Interviewer: The binder covers a largely helical surface of arginine--tRNA ligase from an Akkermansiaceae bacterium, where hydrophobic side chains lie among charged ones and exposed loops.

The target sequence is MLALQGDTAPYLQYSHVRIRSIFRKLDAPFDATAAGIHLNEAAEIHLVRLIVRFGEILPTILEDHRPNLLANYVLELARAFHSYFEACPVLKAEEPIRSSRLALCELTARTLKQGLHLLGIDVPERM

The starting minibinder, 92 residues long, is SKLFKKIAESEFDENADLLFKVMASFFKKAFKEYKKDKKNGKASDKNVKKYISYMQLALKQMLKITSNVSSESFRKGFRKIIRLFLEFLKER

How do we judge substitutions?

Designer: Every structure and effect here comes from computer prediction, with nothing measured. Each design is compared with the current lead, initially the starting binder.

Interviewer: In the binder's first helix, F4 rests against target L62. What does F4I do?

Designer: Predicted affinity holds steady. Isoleucine touches target L62 and L118, so the ring seems dispensable, but the starting binder stays the lead.

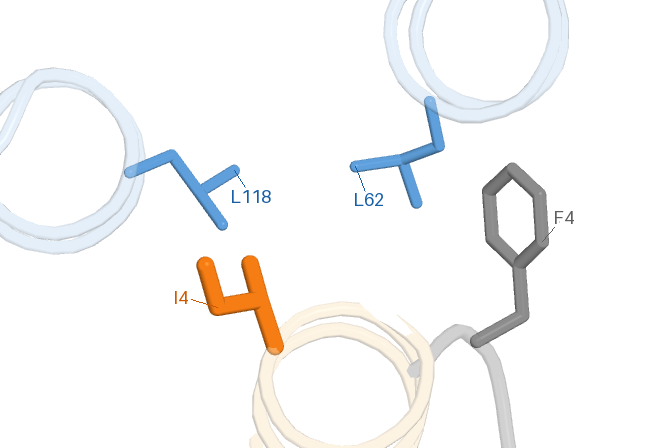
F4I beside target L62 and L118, with the old side chain gray, the new one orange and target residues blue. Throughout, dashed lines are the polar contacts of just the one model drawn; a bond that most other predictions lack is treated as absent in the text.

Interviewer: What about L19K, V22M and K60Q? L19 touches target L107, V22 nestles among target I37, V48, L104 and L107, and K60 grazes target E56.

Designer: They are predicted to destabilize the complex greatly and are dropped. No reliable binding arrangement emerges, but a charge and a longer side chain may both fit this hydrophobic patch poorly.

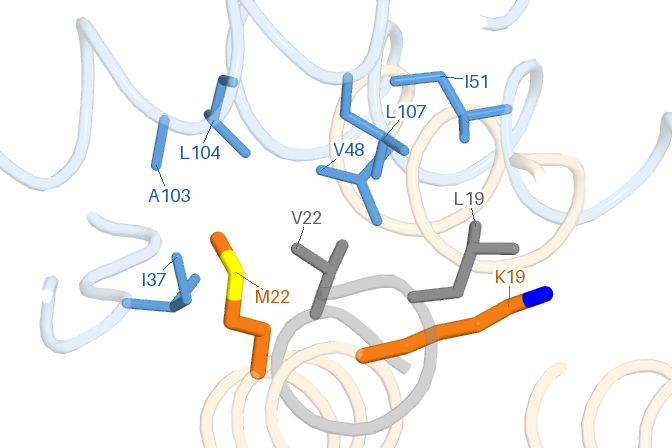
V22M and L19K overlaid on the earlier pose, near target I37, V48, L104 and L107.

Interviewer: E11 leans on target Q114, and K64, in helix two, hydrogen-bonds to the backbone of target G55. How do E11Q and K64Y fare?

Designer: The modelled interaction gets weaker, so neither stays. The binder's placement is uncertain, leaving no dependable contacts to explain why.

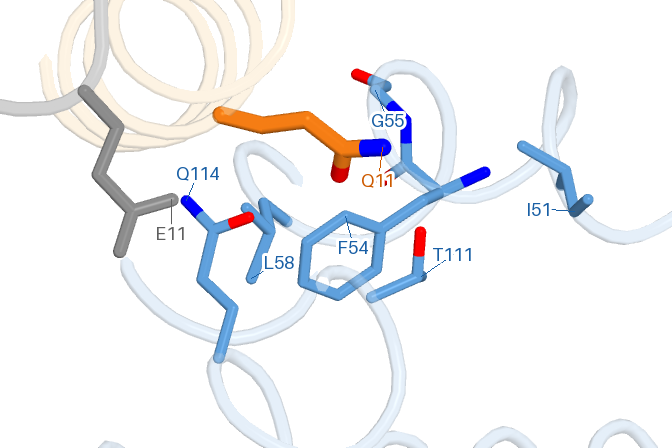
E11Q overlaid on the earlier pose, near target F54, T111 and Q114.

Interviewer: K29 hydrogen-bonds to the backbone of target L39 and touches target I45. And K29Y?

Designer: Predicted affinity rises, making this the current lead. Tyrosine gives up the hydrogen bond but keeps I45, perhaps covering it better with a broad ring. Elsewhere, binder I7 gains target L58, while binder D17 loses target T33.

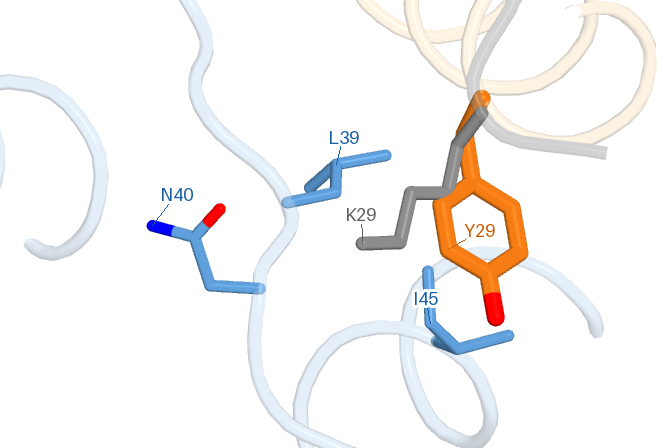
K29Y with target L39, N40 and I45.

Interviewer: F26 lies against target V48 and R49, and L57 against target V52, R53 and E56. What about F26Y with L57Y?

Designer: The pair is expected to hurt and is discarded. Y26 trades V48 for target L39 and I45, Y57 touches only R49, and binder V22 loses target L104 and L107. The larger side chains may lever the binder off its hydrophobic seat.

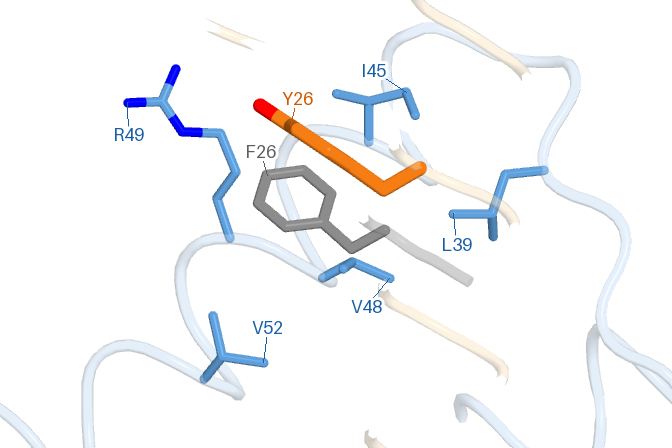
F26Y among target L39, I45, V48 and R49.

Interviewer: N15 hydrogen-bonds to target R110. What happens with N15Y?

Designer: The modelled interaction is about as strong, so N15 stays. Tyrosine lies against target L107 and R110 and hydrogen-bonds to target T111, but binder F4 and I7 lose contacts, possibly cancelling any gain.

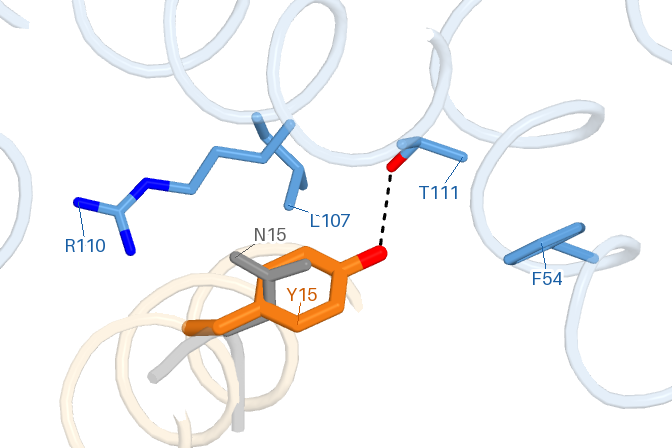
N15Y near target L107, R110 and T111.

Interviewer: M23 touches target V52, and S25 touches target I37. What comes of M23T and S25A?

Designer: Together they are predicted to stabilize the complex, and both carry forward. Threonine keeps V52, while alanine meets I37 and target L39. Alanine favors helices and suits nonpolar neighbors, which may contribute, though either substitution could be responsible.

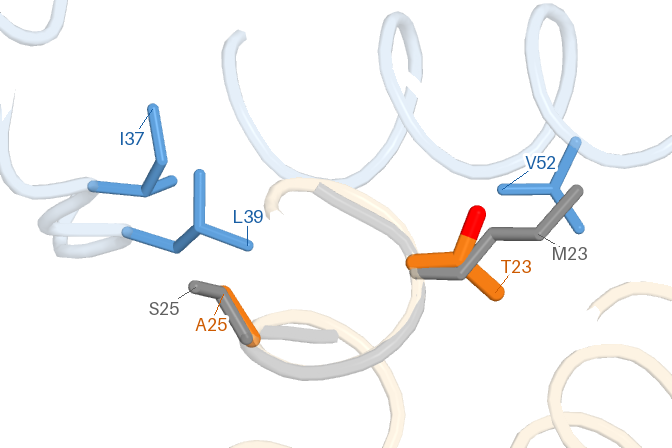
S25A and M23T with target I37, L39 and V52.

Interviewer: Take D17E, F31L and K64R. D17 brushes target T33, F31 has no consistent target partner, and K64 bonds to the backbone of target G55.

Designer: This set is expected to help and becomes the current lead. E17 settles against T33, R64 rests on G55 without the hydrogen bond, and L31 still lacks a partner. Glutamate's longer reach might matter, but the effects cannot be separated.

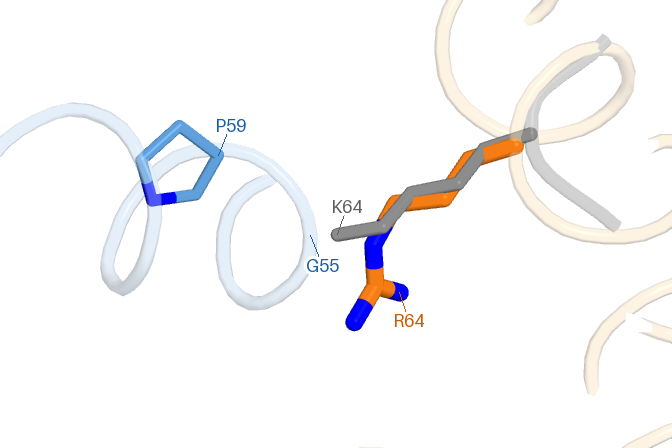
K64R beside target G55 and P59.

Interviewer: How about L57N with R64F? L57 covers target V52, R53 and E56, and R64 sits on target G55.

Designer: Predicted affinity hardly moves, and the lead stands. Asparagine only skims V52 and E56, while phenylalanine meets G55 and target P59. New packing there and in the first helix may offset the loss.

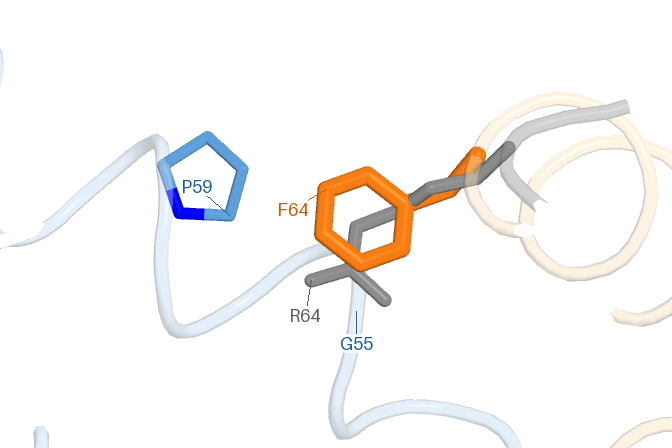
R64F beside target G55 and P59.

Interviewer: What of E14V, Y29D and L57Q? E14 grazes target R110, Y29 covers target I45, and L57 spans target V52, R53 and E56.

Designer: Predicted affinity falls sharply, so all are rejected. V14 and Q57 make only glancing contacts, and D29 puts a charge against hydrophobic I45. Since the design with polar N57 holds up, I suspect the aspartate, though nothing isolates it.

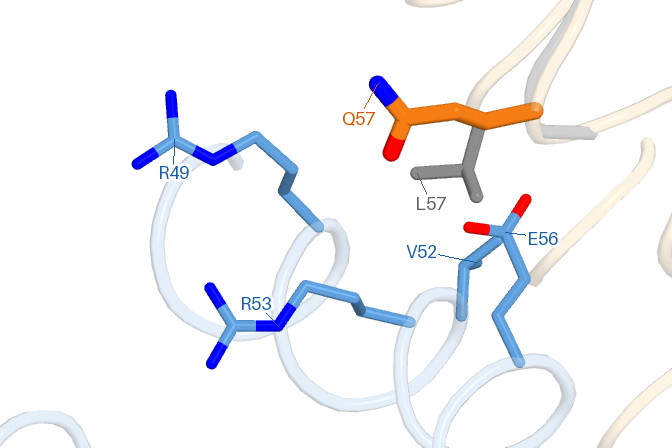
L57Q with target R49, V52, R53 and E56.

Interviewer: Near the binder's N-terminus, L3 only brushes target L118. What does L3I bring?

Designer: It is expected to be neutral and is not kept. Isoleucine sits more firmly on L118, but this peripheral contact apparently adds little.

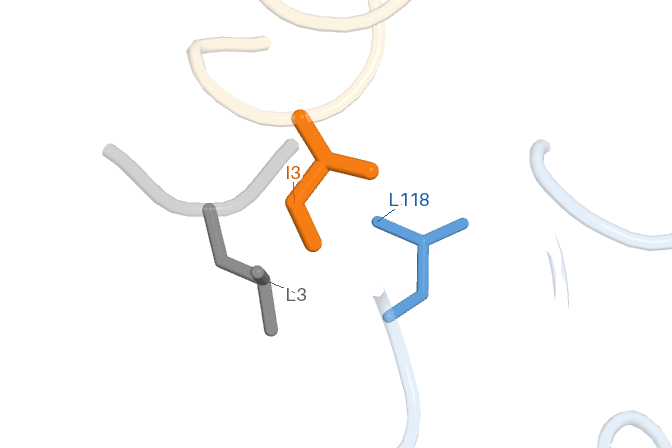
L3I beside target L118.

Interviewer: The binder's Y54, in helix two, lies against target R49. And Y54V?

Designer: The complex is predicted to be about as stable, and tyrosine stays. Valine scarcely reaches R49, suggesting that the ring's contact contributes little.

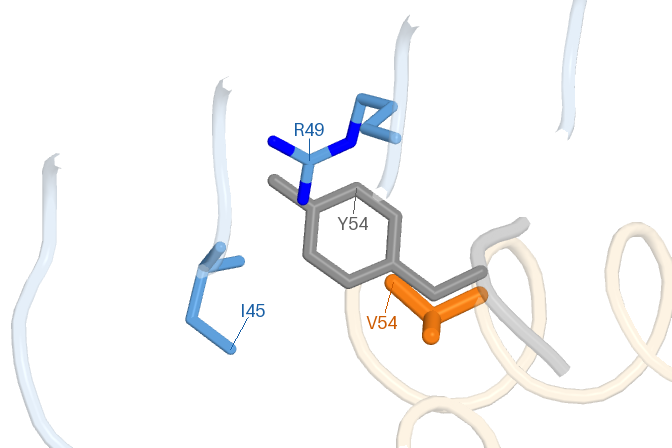
Y54V near target I45 and R49.

Interviewer: Back at L3, with its light touch on target L118, what about L3V?

Designer: Again predicted affinity is essentially level, and leucine remains. The shorter valine has no lasting target contact, so the interface seems not to depend on this position.

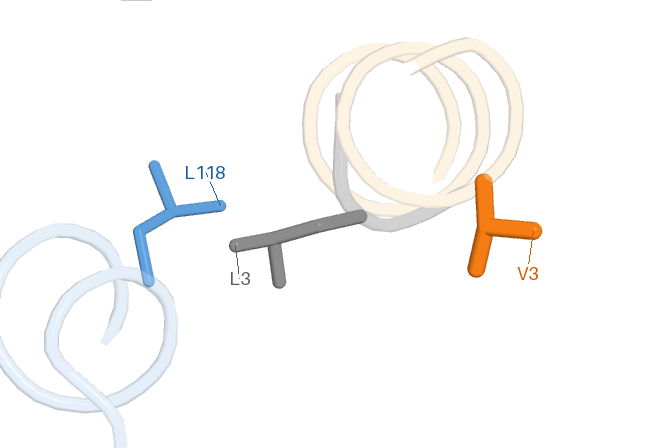
L3V near target L118.

Interviewer: I7 touches target L58 and L118, and E11 now touches target F54 and Q114. What do I7E and E11F do?

Designer: The modelled interaction gets stronger, and both enter the current lead. E7 hydrogen-bonds to target H117, F11 spreads over target F54, R110, T111 and Q114, and binder F12 gains target F54 and G55. An aromatic cluster around F54 is a plausible cause, although the new hydrogen bond could also matter.

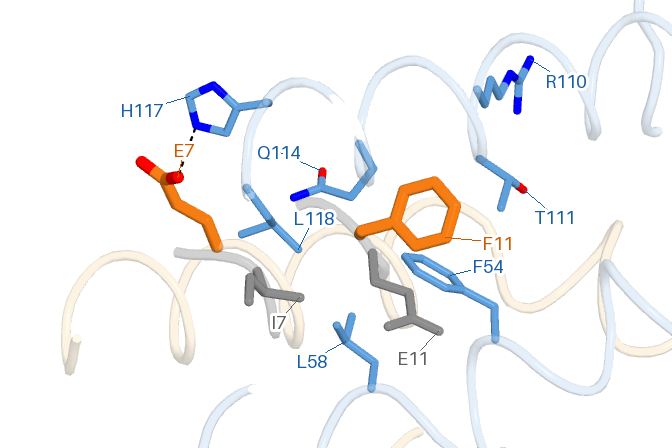
E11F and I7E with target F54, R110, T111, Q114 and H117.

Interviewer: F4 now rests on target L118. How does F4I fare in this setting?

Designer: It is expected to make little difference, so F4 stays. Isoleucine just grazes target L62 and L118, again suggesting a tolerant edge.

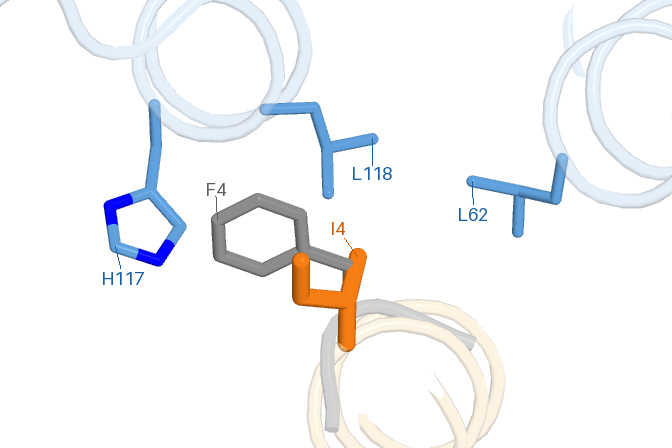
F4I near target L62, H117 and L118.

Interviewer: And K5R, E17R and Y29F? K5 skims target L62, E17 touches target T33, and Y29 covers target I45.

Designer: The modelled interaction is much the same, and none is adopted. R5 brushes target L62 and E63, R17 barely reaches T33, and F29 keeps I45. That fits the ring mattering more than its hydroxyl, though compensation is possible.

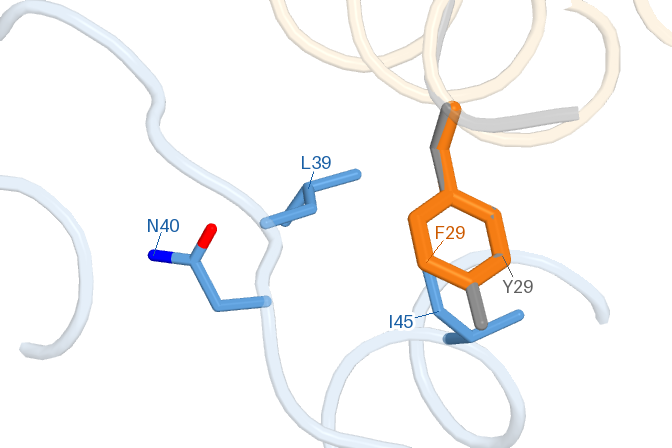
Y29F with target L39, N40 and I45.

Interviewer: Which design comes out best overall?

Designer: The one carrying I7E, E11F, D17E, M23T, S25A, Y29 from K29Y, F31L and K64R. Its predicted affinity is far above the starting binder's, and its interface is modelled with confidence.

Its sequence is SKLFKKEAESFFDENAELLFKVTAAFFKYALKEYKKDKKNGKASDKNVKKYISYMQLALKQMLRITSNVSSESFRKGFRKIIRLFLEFLKER

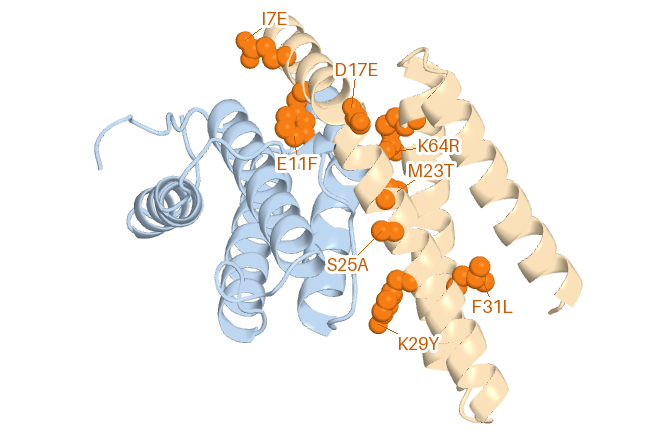
The final complex, with the target pale blue, the binder pale orange and side chains that differ from the start as orange spheres.

Interviewer: So what does this target want from a binder?

Designer: The predictions favor a first helix that lays nonpolar side chains along the target: binder L18, L19 and V22 at target L107, a small A25 at target I37 and L39, and F26 at target V48 and R49. They favor a ring at binder position 29 over target I45, the only gain traced to a single substitution, and apparently binder F11 and F12 around target F54.

Polar partners line the edges, with binder E7 bonding to target H117, N15 to target R110, and K21 to the target backbone at T33 and A35. From helix two, L57 covers target V52, K60 forms a salt bridge with target E56, and R64 bonds to the backbone of target G55. Binder positions 3, 4 and 54 look tolerant.

The predictions argue against charge at binder positions 19 and 29, extra bulk at 22, and paired tyrosines at 26 and 57, though each warning comes from substitutions made in combination.